Mutations in a nanobody designed against a BlaI/MecI/CopY family regulator

The surface covered by the binder, a nanobody (VHH), comprised a pair of strands, nearby loops and parts of two helices on a BlaI/MecI/CopY family transcriptional regulator from Actinomycetes. All structures and effects on binding described here were computed, not measured. Residues were numbered sequentially along each chain, without an antibody numbering scheme.

Target sequence: MRRLGDLEAEIMDRLWRWKRPATVREVVDDINKERPLAYTTVMTVANILYNKGWLLRGKQGRAWVYSPVRSREEYAAALMEDGLGTSEDRPVALTHFVQQLGADELSALRKALRAAGRQDRS

Starting binder sequence: QVQLQESGGGLVQAGGSLRLSCAASGNGSRFSLMGWYRQAPGKEREFVAGINYDGIALYADSVKGRFTISRDNAKNTVYLQMNSLKPEDTAVYYCAVNLLFSPLPRGGFSYWGQGTQVTVSS

A model of the two together, with the target as the first chain:
């Protein structure tokens, strides 16, 4: 799966914001503040995410608790890598991407590139 | 090539403590998920603890409250502090990690160490 579907995103968004393991009940209760959604539907999608390796799962008493394998930023980086992988001319794709960056993002990219060039020294 | 170097195993009396360490390395690798599994003689390998890049930890019920997982992202090192050790904790302990861009298998871990023996005597 390259991108999150709608419900997958709603589940992951909450788990990333809460920054703690959580049950399906907690996720369902929070979604239901905005729209009705069945417990079994959320459970099914949480288990899909677990089986694809996006979530760790553990037991807390009789309930399953879930936590993300990747941070939101790590997930974003994986999507960027996947997007680049669809290109037949990666240098051109990178050029288009860089041309859309704002000043703060360009500064961050320059810093990241310097750090990557120094990794062999540590 | 991901390399995992485990240390800290050994013989300890029941009630005692050990601290396991695992240093992970590889060309340019970023480790998103780090954790520990164990395998006692004649038993299947079982999850002990996992920790994501943000420091969110998840534990097996059998070790919760006695073991603490932590990580040092600058050193790419994961630790397992094992307190109040019991003879049933005797096992080979395996370090496990996942790379940021590696495929995500069920459970999230793709690379495994060679293991370190922990023996808890009565």
């Amino acid at each position: 799966m390259r991108r999150l579907g709608d419900l997958e995103a709603e589940i992951m968004d909450r788990l990333w914001r809460w920054k703690r393991p959580a049950t399906v009940r907690e996720v369902v209760d929070d979604i239901n503040k905005e729209r009705p959604l069945a417990y079994t539907t959320v459970m099914t999608v949480a288990n899909i995410l677990y089986n694809k390796g996006w979530l760790l799962r553990g037991k807390q008493g009789r309930a399953w608790v879930y936590s993300p394998v990747r941070s939101r930023e790590e997930y974003a980086a994986a999507l960027m890598e996947d997007g680049l992988g669809t290109s037949e001319d990666r240098p051109v794709a990178l050029t288009h991407f860089v041309q859309q960056l704002g000043a703060d993002e360009l500064s961050a990219l320059r810093k990241a590139l310097r750090a990557a060039g120094r990794q062999d020294r540590s | 090539q991901v390399q995992l170097q485990e240390s800290g195993g050994g013989l300890v009396q029941a009630g005692g403590s050990l601290r396991l360490s695992c240093a992970a390395s590889g060309n340019g690798s970023r480790f998103s998920l780090m954790g520990w599994y164990r395998q006692a003689p004649g038993k299947e390998r079982e999850f002990v603890a996992g920790i994501n890049y943000d420091g969110i930890a998840l534990y097996a019920d059998s070790v919760k409250g006695r073991f603490t997982i932590s990580r040092d992202n600058a050193k790419n090192t994961v630790y397992l502090q094992m307190n109040s050790l019991k003879p049933e904790d005797t096992a080979v302990y395996y370090c496990a990690v996942n790379l940021l861009f590696s495929p995500l298998p069920r459970g999230g871990f793709s690379y495994w160490g060679q293991g370190t023996q922990v023996t808890v005597s009565s």

In the starting model, CDR1 lay against target Leu56 and Val69, while CDR2 reached the Lys19–Pro21 loop and the strands. CDR3 hydrogen-bonded to target Arg70 and extended to the helices bearing Tyr50 and Glu74–Glu81. Every mutation was made in the binder, and each mutant was built on and compared with the best design so far.

Mutant 1. Introduced into CDR2, Tyr53→Arg gave a predicted affinity that was essentially conserved. Arginine rested against target Glu74, as tyrosine had, but formed no salt bridge despite its complementary charge. New contacts elsewhere, including a hydrogen bond from binder Lys64 to the backbone of target Lys59, brought no net benefit, and Tyr53 was retained.

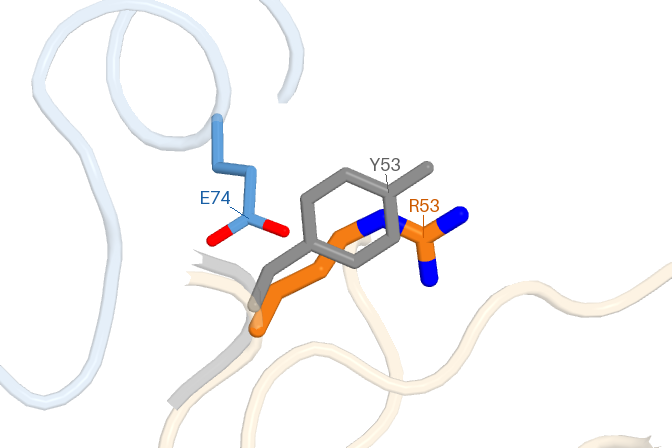
Tyr53→Arg beside target Glu74, with the old side chain in gray, the new one in orange and target residues in blue. Only one of the repeated predictions is pictured each time, with dashes for its possible hydrogen bonds; the discussion ignores those that don't recur across predictions.

Mutant 2. With Ser32→Thr in place in CDR1, the target was predicted to be engaged better than by the starting design. Serine had only grazed target Val69, Arg70 and Glu74, whereas threonine sat firmly against Glu74, suggesting that its extra methyl group filled a small gap. Elsewhere, binder Leu58 reached target Val65, Arg106 settled against Asn51, and Asp61 hydrogen-bonded to the backbone of Gly61. This mutant became the best design so far.

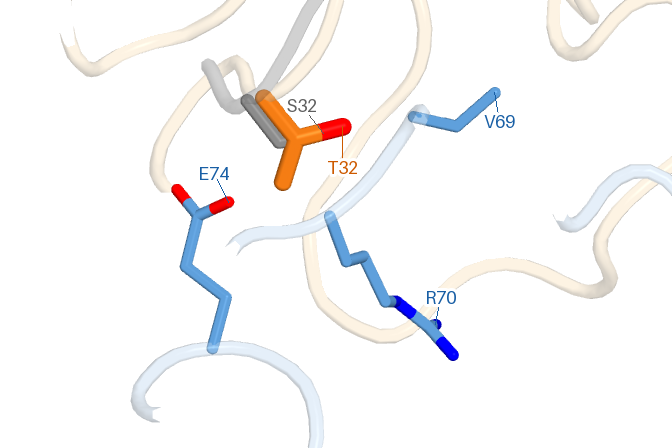
Ser32→Thr with target Val69, Arg70 and Glu74.

Mutant 3. With Thr32→Trp + Pro105→Ser + Phe109→Met, the binder was expected to bind far less tightly, and no reliable complex was obtained. Thr32 had rested on target Glu74, while in CDR3 Pro105 had skimmed Lys52 and Gly53, and Phe109 had covered Leu56. A bulky indole may not have fitted where threonine did, although the mutations could not be judged separately. The mutant was discarded.

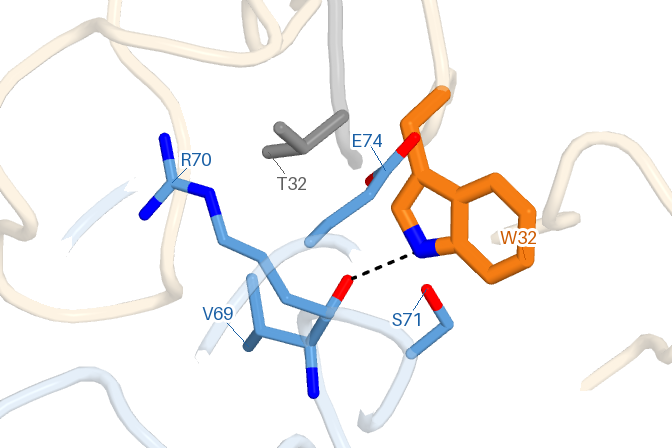
Thr32→Trp with target Val69, Arg70, Ser71 and Glu74.

Mutant 4. In the Tyr53→His + Phe101→Lys + Gly107→Ile variant, the modelled interaction was greatly weakened, leaving the binder without a dependable placement. In CDR3, Phe101 had lain across target Ala77, Ala78 and Glu81, a largely nonpolar helical patch that lysine would be expected to cover poorly. Gly107 had passed close to target Tyr50 and Leu56, perhaps leaving no room for isoleucine, and Tyr53 had only brushed Glu74. No single cause was isolated, and none of the mutations was kept.

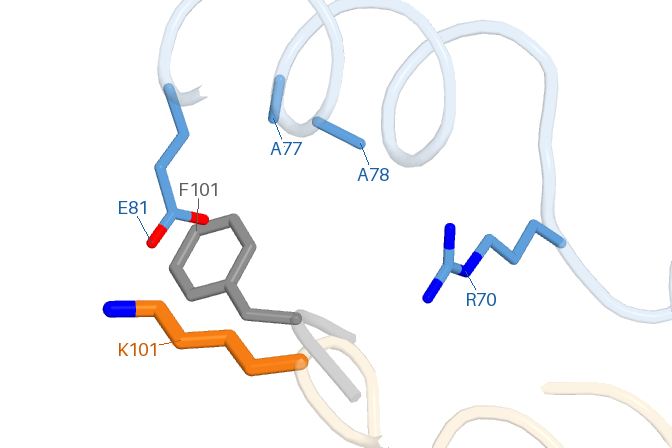
Phe101→Lys with target Arg70, Ala77, Ala78 and Glu81.

Mutant 5. Introduced into CDR3, Pro105→Lys left the predicted affinity about the same. Both residues made only glancing contact with target Lys52 and Gly53, which suggested a peripheral position where neither the proline ring nor a positive charge mattered much. The best design so far was unchanged.

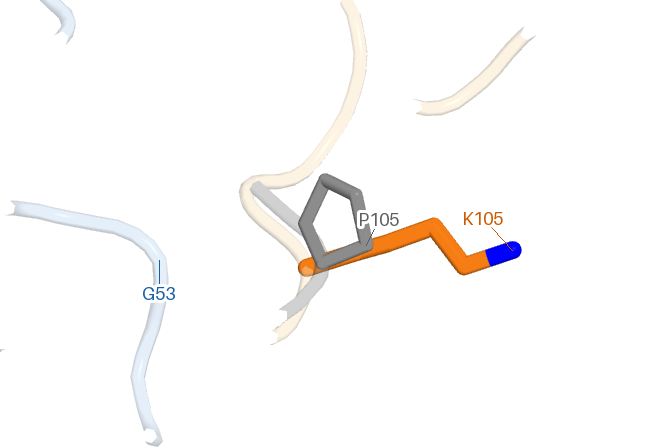
Pro105→Lys near target Gly53.

Mutant 6. With Ile56→Met + Leu100→Phe + Arg106→Ile in place, predicted engagement was much poorer, and the complex could not be modelled with confidence. Ile56 in CDR2 had nestled against target Lys19, Arg20 and Pro21. In CDR3, Leu100 had contacted Glu74 and hydrogen-bonded through its backbone to Arg70, while Arg106 had lain against Tyr50 and hydrogen-bonded to Asn51. Isoleucine removed a positive charge near target Arg57 but offered no side-chain hydrogen bond. Any of these altered contacts could have been responsible, and the mutant was dropped.

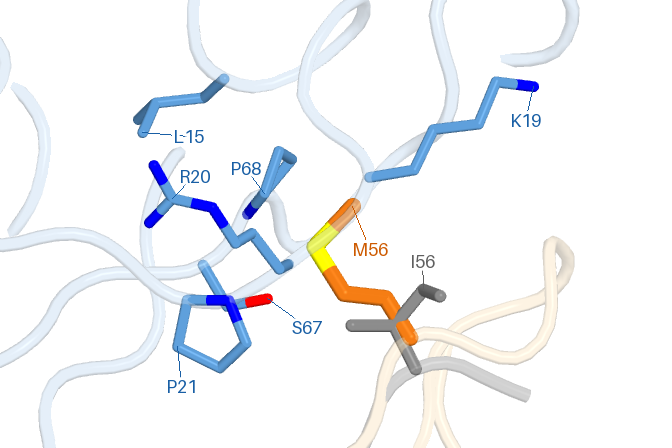
Ile56→Met with target Leu15, Lys19, Arg20, Pro21, Ser67 and Pro68.

Mutant 7. With Leu33→Phe in CDR1, the binder was expected to bind much less tightly. Phenylalanine kept the contacts of leucine with target Leu56 and Val69 and also reached Pro68. However, binder Asn52 lost its hydrogen bond to the Pro68 backbone, and framework Phe47 lost contact with Leu56. The ring suited this nonpolar patch chemically but was probably large enough to displace its neighbours, and it was not adopted.

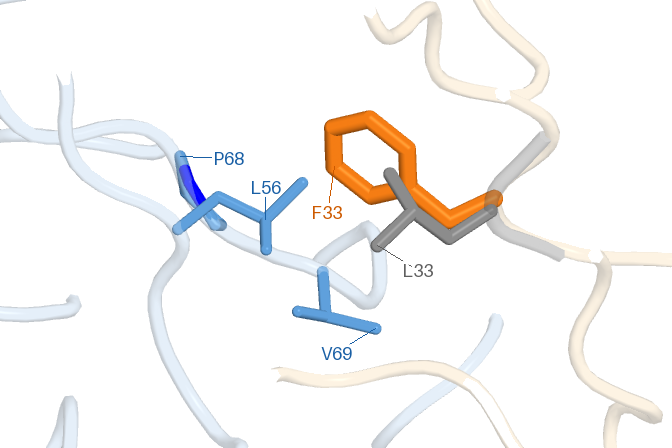
Leu33→Phe with target Leu56, Pro68 and Val69.

Mutant 8. In the Gly50→Leu variant, the predicted interaction was severely weakened, and no credible binding arrangement emerged. Gly50 in CDR2 had only just touched target Leu56. The space there was probably too tight for a leucine side chain, so glycine was retained.

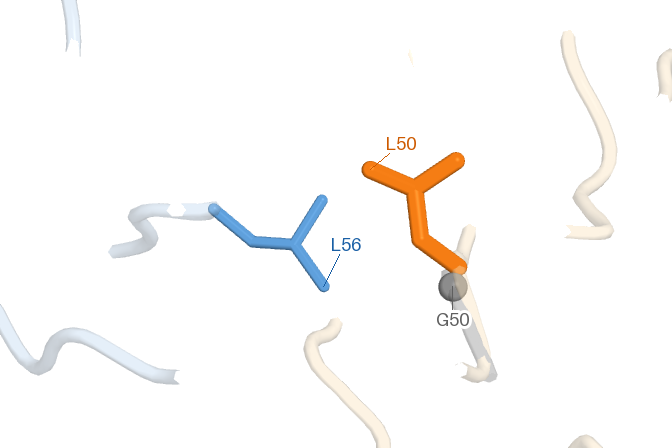
Gly50→Leu beside target Leu56.

Mutant 9. Introduced together, Tyr53→Leu + Leu99→Asp + Phe101→Ala gave a lower predicted affinity. Leu53 made closer contact with target Glu74, and Asp99 in CDR3 formed a backbone hydrogen bond to Arg70, where leucine had made no lasting contact. Ala101, however, merely grazed Arg70 and left Ala77, Ala78 and Glu81 uncovered, and binder Asp61 lost its bond to target Gly61. Loss of the aromatic cover on the helix was a plausible but untested explanation. The mutant was set aside.

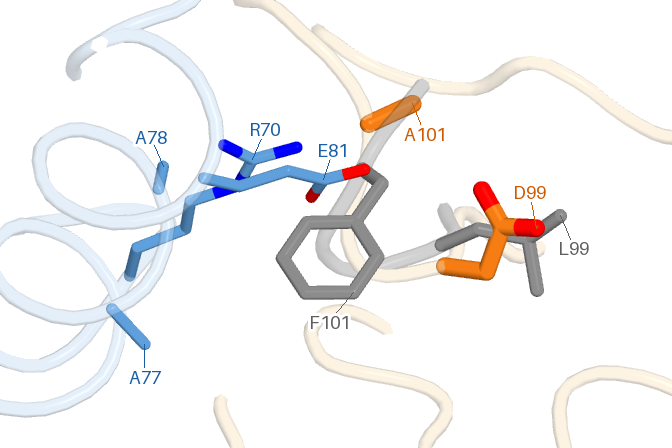
Phe101→Ala and Leu99→Asp with target Arg70, Ala77, Ala78 and Glu81.

Mutant 10. With Thr32→Val + Leu33→Ala + Arg106→Tyr in place, the target was predicted to be engaged about as well as by the best design so far. Valine, similar in shape to threonine, contacted both target Arg70 and Glu74, while Ala33 kept Val69 but lost Leu56. Tyr106 stayed against Asn51 without the hydrogen bond, the Tyr50 contact or the like charge near Arg57. Binder Tyr59 and Lys64 gained hydrogen bonds to the backbone of target Lys59, whereas Asp61 lost its bond to Gly61. Gains and losses may have cancelled, and the mutant was not carried forward.

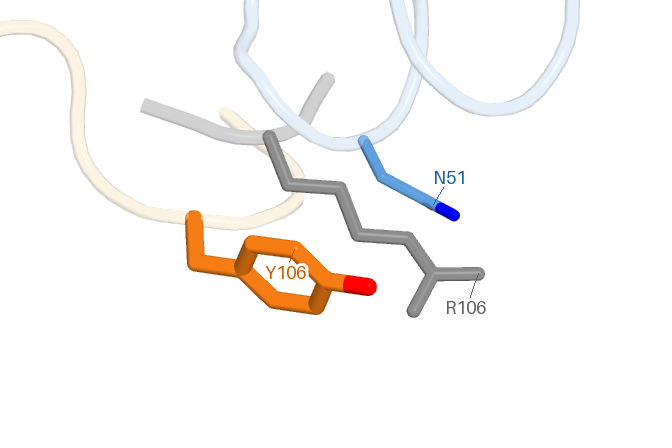
Arg106→Tyr beside target Asn51, with the old binder laid onto the new pose.

Mutant 11. With Tyr53→Lys + Leu104→Asp + Phe109→Val, the binder was expected to bind far more weakly, and its position on the target was uncertain. Leu104 in CDR3 had been seated against target Gly53, Trp54 and Arg70, where burying a carboxylate could be costly despite the nearby arginine. Valine offered less surface than Phe109 for covering target Leu56, while Tyr53 had scarcely met Glu74. The individual effects were unresolved, and the mutant was discarded.

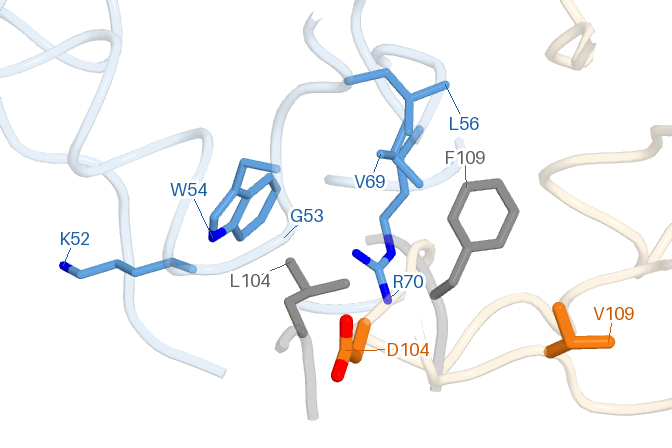
Leu104→Asp and Phe109→Val with target Lys52, Gly53, Trp54, Leu56, Val69 and Arg70.

Mutant 12. In the Ala57→Met variant, the modelled interaction was preserved. Like alanine, methionine at this CDR2 position only brushed target Pro21, suggesting that the extra length pointed away from the interface. Ala57 was retained.

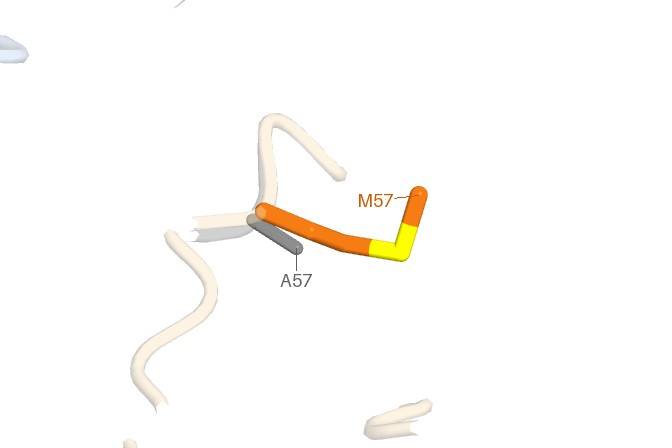
Ala57→Met, with no target residue close enough to be drawn.

Mutant 13. Introduced into the binder, Asn52→Pro + Leu104→Tyr + Phe109→Gln sharply compromised the predicted affinity and yielded no trustworthy complex. Proline could not donate the hydrogen bond that Asn52 in CDR2 had made to the backbone of target Pro68. Tyrosine added bulk where Leu104 had met Gly53, Trp54 and Arg70, and glutamine replaced the ring on Leu56 with a polar group. Each was a possible cause, and none was kept.

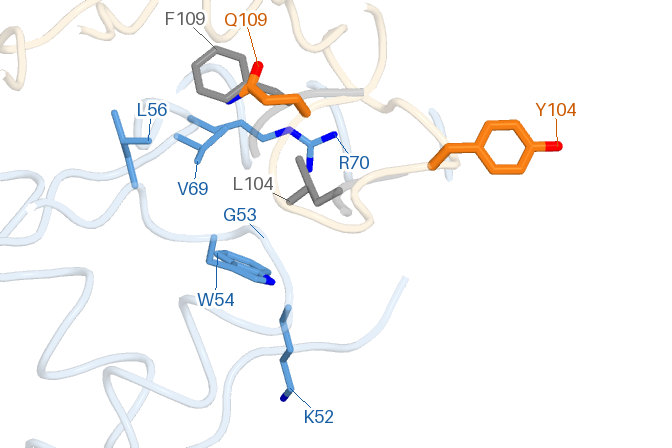
Leu104→Tyr and Phe109→Gln with target Lys52, Gly53, Trp54, Leu56, Val69 and Arg70, the variant being laid onto the earlier design's pose.

Mutant 14. With Thr32→Leu in place, the target was predicted to be engaged far worse, and the binder could not be placed reliably. Threonine had fitted against target Glu74, and valine had been tolerated in mutant 10, so loss of the hydroxyl seemed an unlikely explanation. Leucine, like tryptophan in mutant 3, was probably too large for the site. Thr32 was retained.

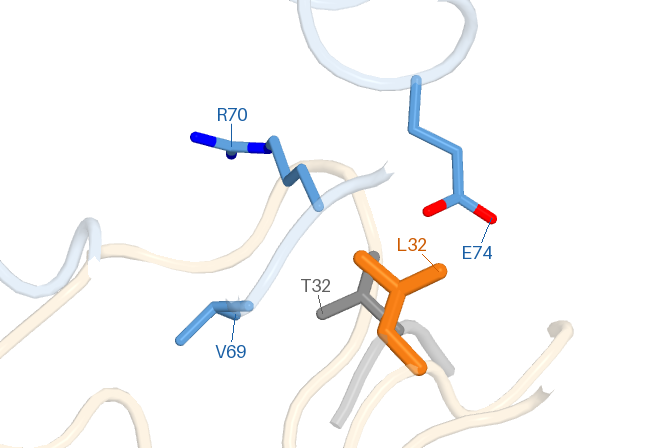
Thr32→Leu with target Val69, Arg70 and Glu74.

Mutant 15. With Tyr53→His + Leu99→Val + Pro105→Lys, the binder was expected to bind more tightly. The new side chains made only light contact: His53 with target Glu74, Val99 with Arg70, and Lys105 with Asn51, Lys52 and Gly53. Elsewhere, binder Thr32 gained Arg70 and Leu58 exchanged Gly58 for Tyr66 and Ser67, while Asp61 lost its bond to Gly61. The benefit may therefore have come from a subtle reseating of the binder. Pro105→Lys had been neutral alone, but no one mutation could be credited. This mutant became the best design so far.

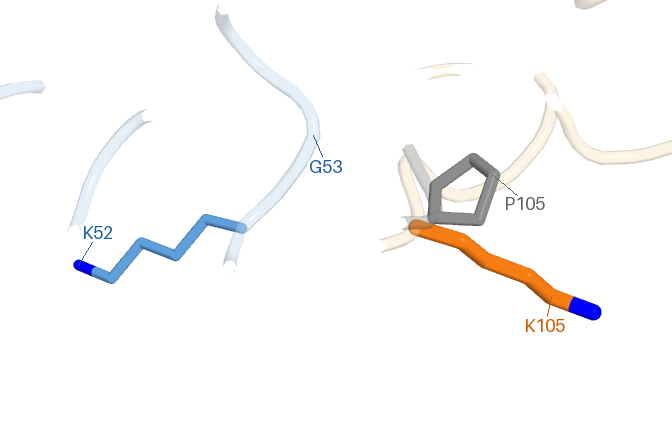
Pro105→Lys near target Lys52 and Gly53.

Mutant 16. In the Leu33→Ala variant, the predicted interaction was strengthened. Alanine still contacted target Leu56 and Val69, and binder Phe47 lost contact with Leu56, so added contacts did not explain the gain. Together with the poor result for phenylalanine, this suggested a crowded site that a small side chain relieved. The same mutation had brought no net gain in mutant 10, amid other changes. Here it was carried forward.

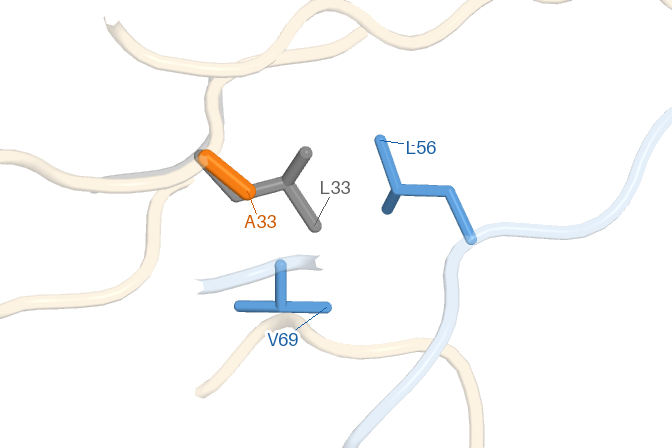
Leu33→Ala with target Leu56 and Val69.

Mutant 17. Introduced into CDR3, Phe109→Tyr reduced the predicted affinity. The ring remained against target Leu56, but binder Leu58 lost contact with Tyr66. The added hydroxyl may have been poorly accommodated at this nonpolar site, although the contacts gave no clear cause. Phe109 was retained.

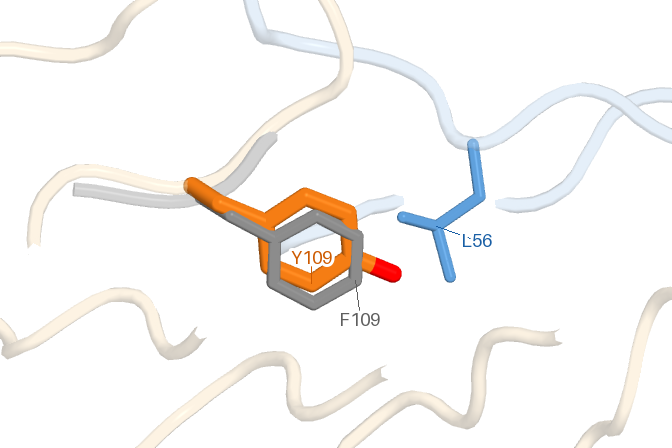
Phe109→Tyr beside target Leu56.

Mutant 18. With Arg30→Ala in place in CDR1, the target was predicted to be engaged about as well as before. Arginine had lain against target Glu74 and formed a salt bridge with it, whereas alanine made no persistent contact. The bridge may have contributed little, as is common for exposed ion pairs, or been offset by a new backbone hydrogen bond between binder Arg106 and target Asn51. The mutation was not adopted.

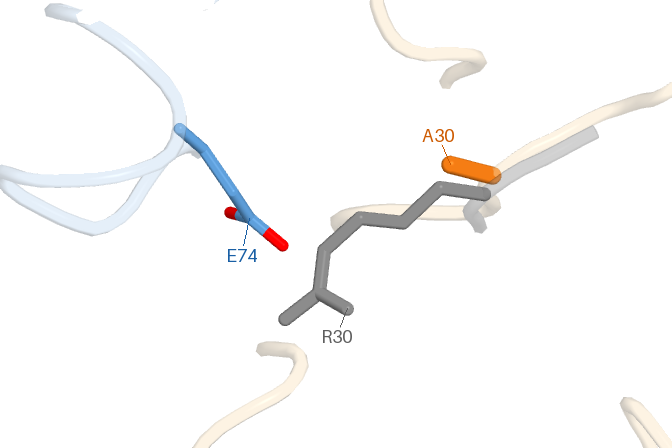
Arg30→Ala near target Glu74.

The best design overall was mutant 16, which carried Ser32→Thr + Leu33→Ala + Tyr53→His + Leu99→Val + Pro105→Lys. It was predicted to bind far better than the starting design, and its interface was modelled with confidence.

Final binder sequence: QVQLQESGGGLVQAGGSLRLSCAASGNGSRFTAMGWYRQAPGKEREFVAGINHDGIALYADSVKGRFTISRDNAKNTVYLQMNSLKPEDTAVYYCAVNVLFSPLKRGGFSYWGQGTQVTVSS

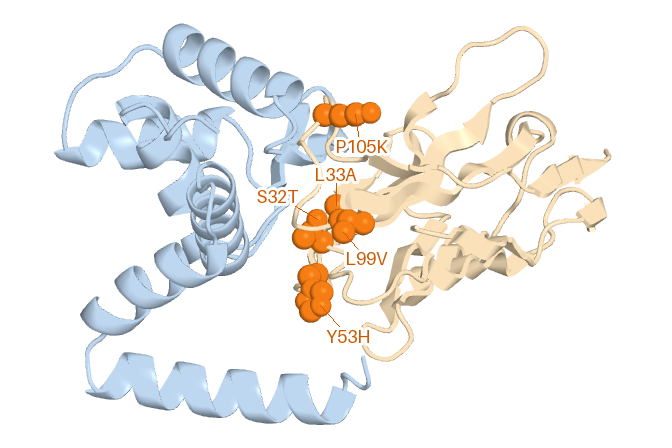
The whole final complex, with the target in pale blue, the binder in pale orange and the side chains that differ from the start as orange spheres.

Overall, the predictions favored compact binder residues facing target Leu56, Val69, Arg70 and Glu74: threonine or possibly valine at position 32, alanine at 33 and glycine at 50. Around these, the favored design placed Phe109 on target Leu56, Phe101 on the Ala77–Glu81 helix, Leu104 on Gly53 and Trp54, Ile56 on the Lys19–Pro21 loop and Leu58 across the strands. Its hydrogen bonds included those from binder Asn52 to the Pro68 backbone and from the backbones of Leu100 and Ser102 to Arg70. Of these nonpolar and hydrogen-bonding positions, only 109 was varied alone, so the need for the others remained an inference.

Binder positions 30, 53, 57 and 105 each tolerated a substitution, and a positive charge facing target Glu74 offered no clear advantage. The predictions argued most strongly against added bulk at positions 32, 33 and 50, and also disfavored a hydroxyl on the ring at 109 and combinations that replaced Phe101 or Leu104.